Side-chain substitutions in a nanobody against an actinomycete antitoxin

The target was an antitoxin Xre/MbcA/ParS-like toxin-binding domain-containing protein from Actinomycetes.

Target sequence: MRWRARSAAEALGGWPGLAGVLKVSDSRLARWIEGEDSLDAENVRAIVDLEYVVARTRLLWGDDETVNLWLNGRNAFLGGARPIDAIMTRGVFPVIDALDQEMAGAFA

Starting nanobody, numbered sequentially rather than by an antibody scheme: EVQLVESGGGLVQPGRSLTLSCAASGFIFRILNMGWYRQAPGKQRELVAAILANTIKYADSVKGRFTISRDNAKNSIYLQMNSLRPEDTALYYCAARIMGSGDNYWGQGTQVTVSS

The predicted pose of the binder on its target:
Amino acid sequence: MRWRARSAAEALGGWPGLAGVLKVSDSRLARWIEGEDSLDAENVRAIVDLEYVVARTRLLWGDDETVNLWLNGRNAFLGGARPIDAIMTRGVFPVIDALDQEMAGAFA
Amino acid sequence: EVQLVESGGGLVQPGRSLTLSCAASGFIFRILNMGWYRQAPGKQRELVAAILANTIKYADSVKGRFTISRDNAKNSIYLQMNSLRPEDTALYYCAARIMGSGDNYWGQGTQVTVSS
């Protein structure tokens, strides 16, 4: 689990970025990583979902700066939502579809 | 605003080669999905080649003869056109789409004419 959190955090601007997305304090996230506190199941699932999307996005663009720009940019394939927000509200599949449409749009 | 400037077009004999260049400015280059399109007189514009980060696609009619490449240091893409044929005669456009956008940006085009 910690490796998933670290992998996601690296694309999100580090631990503060991940904490912001999860809407937990930096200190609570740090204590969870050290085994001194807990996150609810929703936040743990969110970490899994975030890491999954990050991994797929890295395959396409190959660097974390670009991945972060995509995750935080308004996306026409998501009706103007940011992919990072859509993972939390709509799940991973619409966001993966948006990633696939990036490729289809380039080839249209 | 993304701005695209094509160059390298011209008149060449069949079987010869040309290299087209497209310089992009006005936006972060690494998040541009870019490609080459062409339009012959009386025909619809068609995709020739596209490059999206780590993915490249070619039209069937040019595969094996044309090569698209990207140079991030020069904010440019290139189209190497080998074994040119008269049917490759067209106005060639550079196109870009900002990552996450539905909108394309277009250059003014560069003419390629393949004739004896």

Every structure and every change in binding described here was predicted by a computer model, and none was measured.

The first design combined N33Y, A53L and G100P, and the modelled interaction got weaker. Originally, the binder's Ala53 lay against target Trp61, and its Gly100 made backbone hydrogen bonds to target Ala76 and Glu102. The variant could not be placed reliably. Proline lacks a backbone amide hydrogen and may have disrupted that bonding, though the two bulkier side chains could also have interfered.

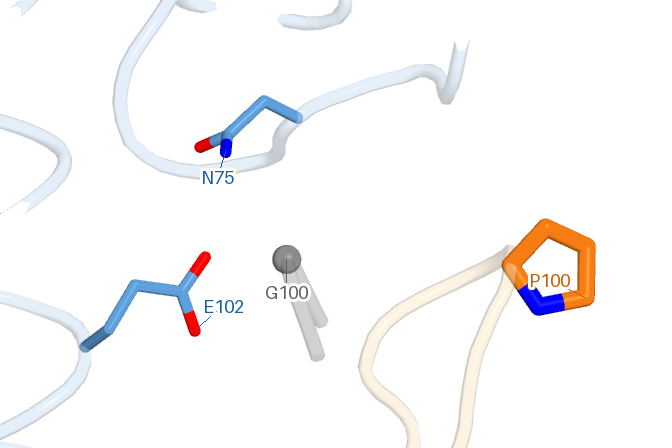
G100P laid onto the earlier pose, with the old residue in gray, the new one in orange, and target Asn75 and Glu102 in blue. Only one of the repeated predictions is pictured each time, with dashes for its possible hydrogen bonds; only those that persist from model to model count as bonds in the text.

R30L, R97D and G100Y together were inferior to the start by the score. The binder's Arg30 had formed a salt bridge with target Glu65, and its Arg97 had hydrogen-bonded to the backbone of target Gly105. No dependable pose emerged, but removing positive charge and adding an aspartate probably suited this acidic site poorly.

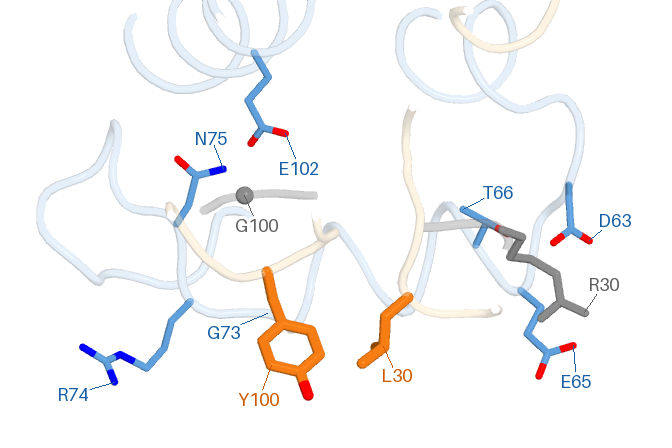
G100Y and R30L, with target residues including Asp63, Glu65, Asn75 and Glu102.

With G102A alone, the modelled interaction got stronger. The binder's glycine had only grazed target Ala76, whereas the alanine brushed both Ala76 and Phe77. Elsewhere, binder Leu52 gained contact with target Phe107. Such light contacts explain little, although alanine's more restricted backbone may have steadied the CDR3 loop. This design became the running best.

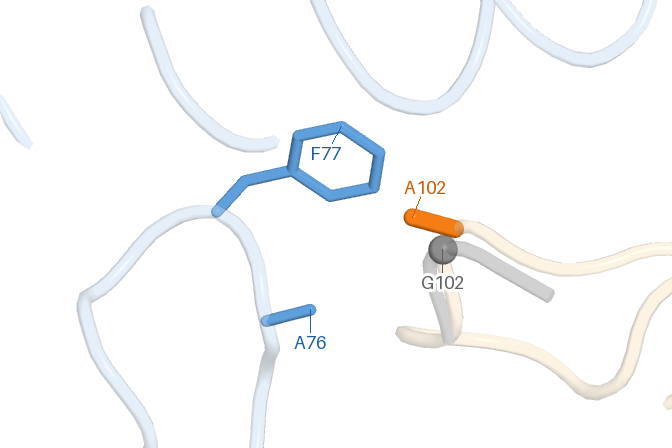
G102A beside target Ala76 and Phe77.

Adding R30V, L52Y and T55S weakened the modelled interaction. On the binder, Val30 could not keep the salt bridge to target Glu65, Tyr52 retained target Phe107 but lost Met103, and Ser55 gave up threonine's contact with Phe107. A backbone hydrogen bond between binder Asn54 and target Leu60 also disappeared. Any of these losses could have contributed.

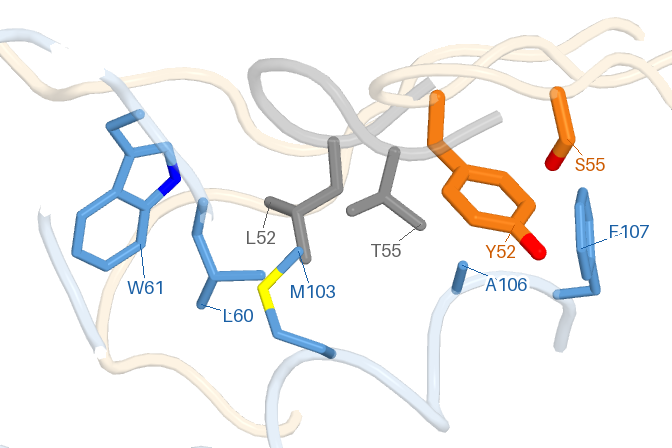
L52Y and T55S, with target residues including Trp61, Met103 and Phe107.

A design carrying K57N, A102G and D103T scored below the running best. Binder Asn57 met target Phe107 as the lysine had, and binder position 103 made no lasting contact in either form. The backbone bond to target Leu60 was lost again. Undoing the helpful alanine was one plausible cause, but it was not separated from the other substitutions.

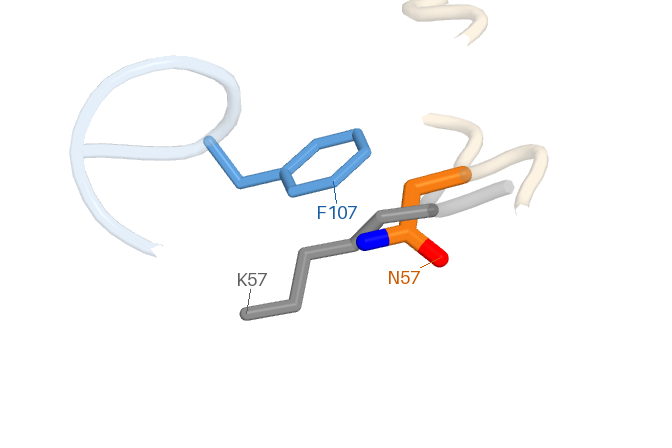
K57N next to target Phe107.

The single substitution N54M proved inferior by the score. Binder Met54 preserved the backbone bond to target Leu60, but rested against target Trp61 and Gly62, where asparagine had rested against Leu60. The contacts do not show why that exchange was unfavorable.

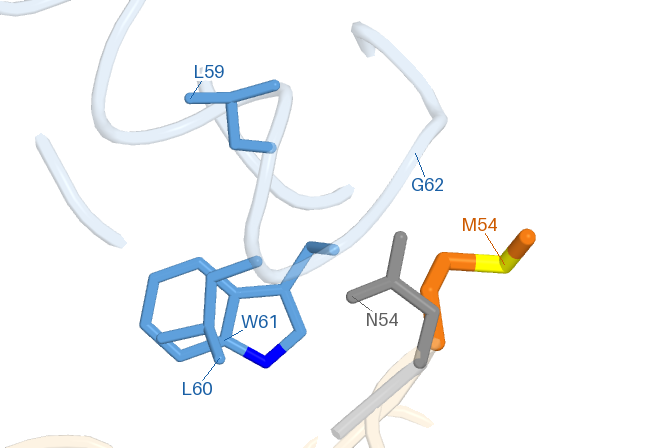
N54M along the target stretch from Leu59 to Gly62.

K57N by itself gave a weaker modelled interaction. Both lysine and asparagine lay against target Phe107, so there was no obvious lost contact. Lysine's longer hydrocarbon stem may have covered the ring better in this setting.

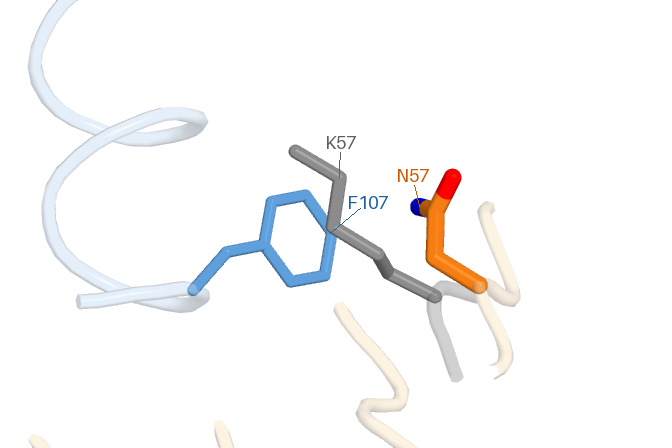
K57N as a lone substitution, with target Phe107.

K57R also fell short of the running best by the score. Arginine kept the positive charge, yet it only skimmed target Met103 and Phe107, where lysine had sat against the ring. Taken with the asparagine result, this suggested that fit mattered at binder position 57 and that charge alone was insufficient.

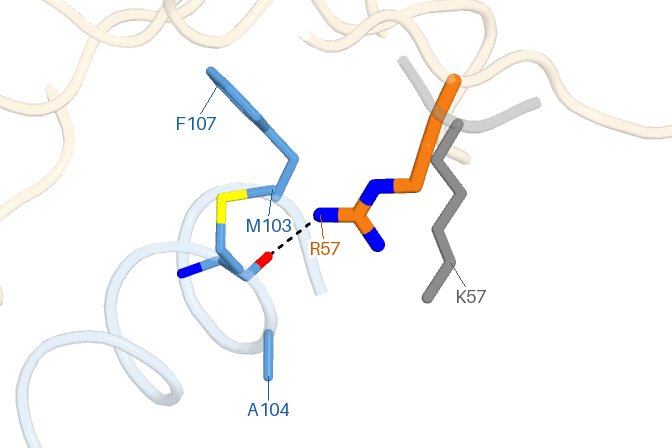
K57R near target Met103, Ala104 and Phe107.

Next came N54L, and predicted binding weakened. Binder Leu54 kept the backbone bond and touched target Leu60, Trp61 and Gly62. Meanwhile, target Phe107 gained contacts with binder Asn33 and Tyr37 but lost binder Lys57. As with methionine, a more hydrophobic side chain did not help here, and the contacts offered no clear reason.

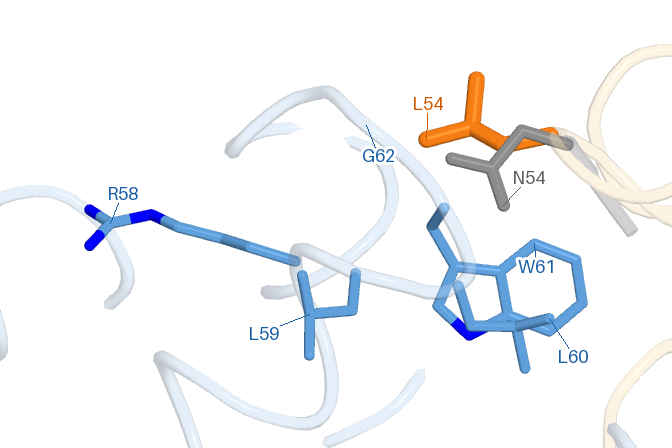
N54L alongside target Arg58 through Gly62.

I31L, I51W and A53P made the modelled interaction far weaker. In the running best, binder Ile31 leaned on target Leu69 and binder Ala53 on target Trp61, while binder Ile51 hardly reached the target. The variant's placement was too uncertain to read contacts from. A bulky tryptophan and a rigid proline so close together may have distorted CDR2.

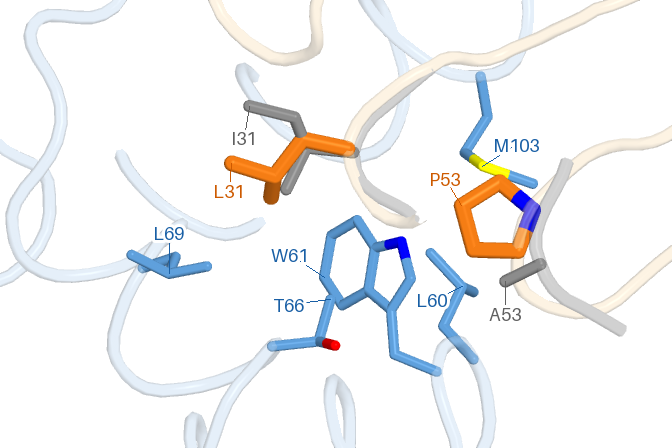
A53P and I31L laid onto the earlier pose, with target residues including Leu60, Trp61 and Leu69.

The combination of A53G, N54M and K57N was superior by the score. Binder Gly53 made only glancing contact with target Trp61, which alanine had pressed against, and binder Asn33 now engaged that ring. The binder's Met54 kept the backbone bond and lay against target Leu60 and Gly62, while its Asn57 stayed on target Phe107.

N54M and K57N had each lost when tried alone. Glycine may have let the loop settle in a way that accommodated them, but A53G was never tested separately. All three were carried forward in the running best.

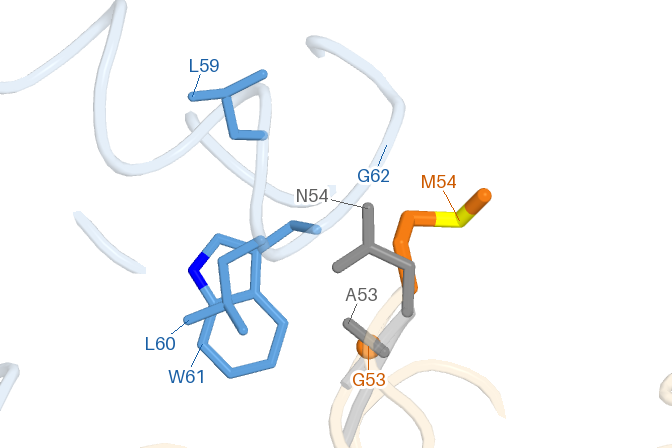
N54M and A53G beside target Leu59, Leu60, Trp61 and Gly62.

I28T, I31S, L52I and D103T followed, and the modelled interaction grew stronger. Binder Ile52 kept leucine's contacts with target Met103 and Ala106, and exchanged Phe107 for Trp61 and Glu102. Binder Ser31 had a lighter hold on target Leu69 than isoleucine had, Thr28 just reached that leucine, and Thr103 had no steady partner.

Elsewhere, binder Arg30 added a salt bridge to target Asp63 and binder Asn33 a hydrogen bond to target Glu102, although binder Arg97 lost its bond to target Gly105. Smaller CDR1 side chains may have helped the arginine reach the acidic patch. All four substitutions were kept, with no way to divide the credit.

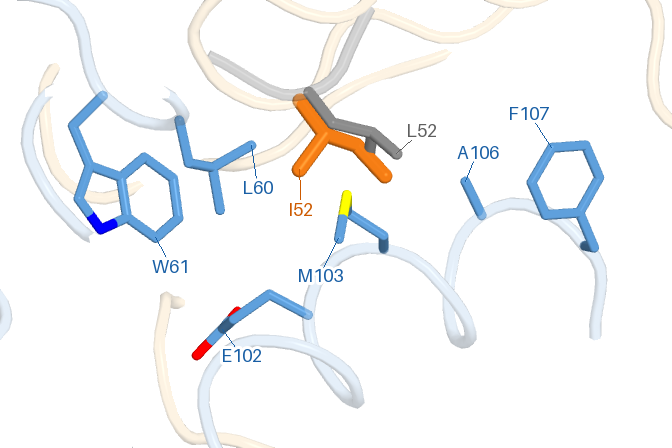
L52I among target residues including Trp61, Glu102, Met103, Ala106 and Phe107.

On that background, L32A strengthened the modelled interaction. Binder Leu32 had made no steady target contact, and alanine only just reached target Trp61, so the benefit was probably indirect. Binder Arg97 recovered its bond to target Gly105 and met Ala106, while binder Arg30 settled against target Leu69. These gains apparently outweighed the contacts lost from binder Asn33 and Ile52 to target Glu102, and from binder Met54 to target Leu60. Ala32 joined the running best.

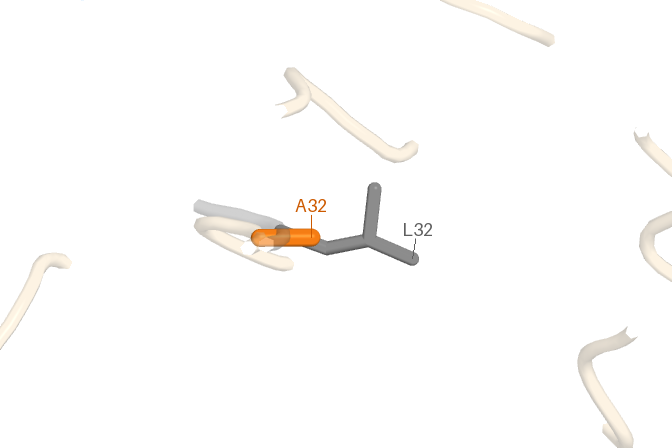
L32A, with no target residue near enough to be drawn.

A design with S31I, N33L, G53A and M54S was far inferior by the score. Binder Ser54 lost methionine's contacts, including the backbone bond to target Leu60. Binder position 33 left target Trp61 for Gly105 and Ala106, while the restored Ile31 and Ala53 met target Thr66 and Trp61, respectively. Binder Arg30 also lost its hold on target Glu65 and Leu69. Loosening both CDR1 and CDR2 could account for the large drop.

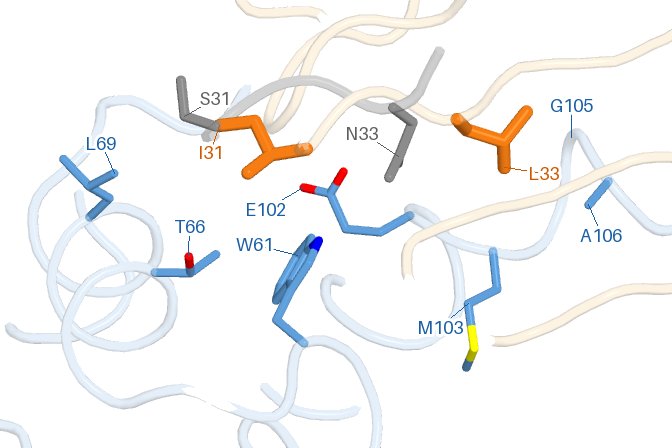
N33L and S31I, with target residues including Trp61, Thr66, Gly105 and Ala106.

With T28S, G35I and A96Y, the modelled interaction became much weaker. The binder's small Gly35 and Ala96 had both lightly touched target Phe107. Afterward, its Ile35 met target Ala106, and its Tyr96 and Ser28 had no stable target contact. The pose shifted, and binder Arg30 lost its salt bridges to target Asp63 and Glu65. The added bulk may have filled the space that the target's phenylalanine needed.

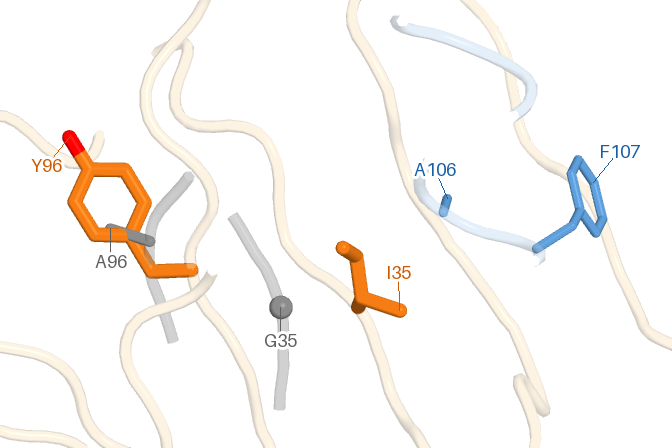
G35I and A96Y near target Ala106 and Phe107.

R30K, G53I and G100N scored far below the running best. Binder Lys30 kept the salt bridge to target Asp63 but lost arginine's contacts with Glu65, Thr66 and Leu69. Binder Ile53 pressed against target Leu60 and Trp61, while binder Asn33 moved from Trp61 to Phe107. Binder Asn100 retained glycine's backbone bonds and added hydrogen bonds to target Trp70 and Asn75. The new contacts may have come with crowding, or failed to repay the loss of arginine's broad, charged tip.

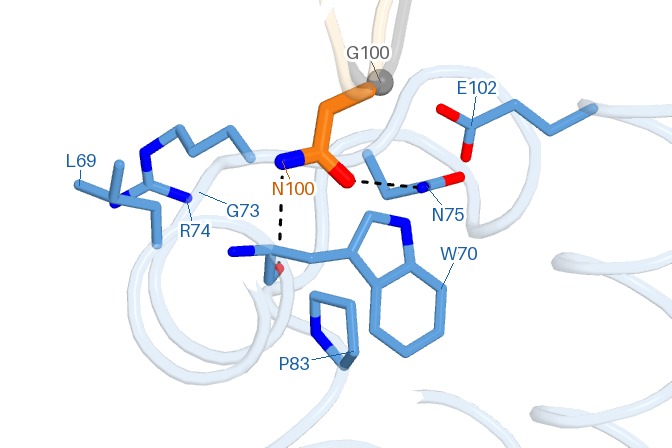
G100N among target residues including Trp70, Gly73, Arg74, Asn75 and Glu102.

The best design overall was the one produced by L32A. It carried I28T, I31S, L32A, L52I, A53G, N54M, K57N, G102A and D103T, was far superior to the start by the score, and had a confidently predicted interface.

Final sequence: EVQLVESGGGLVQPGRSLTLSCAASGFTFRSANMGWYRQAPGKQRELVAAIIGMTINYADSVKGRFTISRDNAKNSIYLQMNSLRPEDTALYYCAARIMGSATNYWGQGTQVTVSS

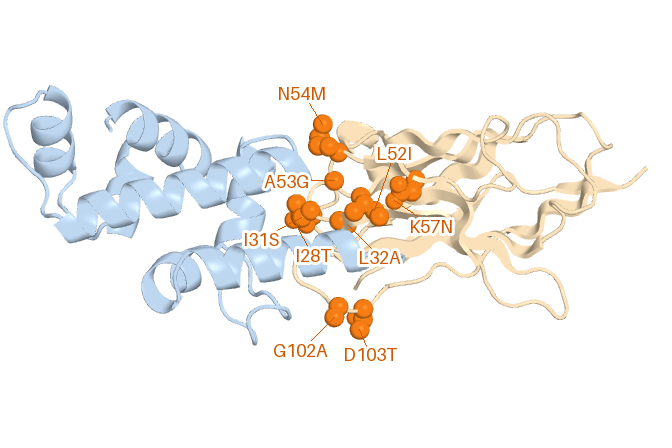
The whole final complex, with the target in pale blue, the binder in pale orange, and side chains that differ from the start as orange spheres.

The predictions favored a binder with arginine at position 30, spanning target Asp63 and Glu65. They favored hydrophobic cover from binder Met99 over target Trp61, Leu69 and Trp70, and from binder Ile52 over target Met103, Ala106 and Phe107. That phenylalanine was also surrounded by binder Tyr37, Leu47, Ala50, Ala95, Arg97 and Asn104. Binder Asn33 lay against target Trp61, and binder Met54, Arg97 and Gly100 hydrogen-bonded to the target backbone at Leu60, Gly105 and Ala76, respectively.

Around these contacts, the predictions favored small binder residues: alanine at 32 and 102 and, on less direct evidence, glycine at 35, 53 and 100. Met54 and Asn57 were favored only in company with Gly53. The changes to avoid, though each was tested only in combination, were replacing Arg30 or Arg97, putting proline at 53 or 100, and adding bulk at 35 and 96, beside the target's Phe107.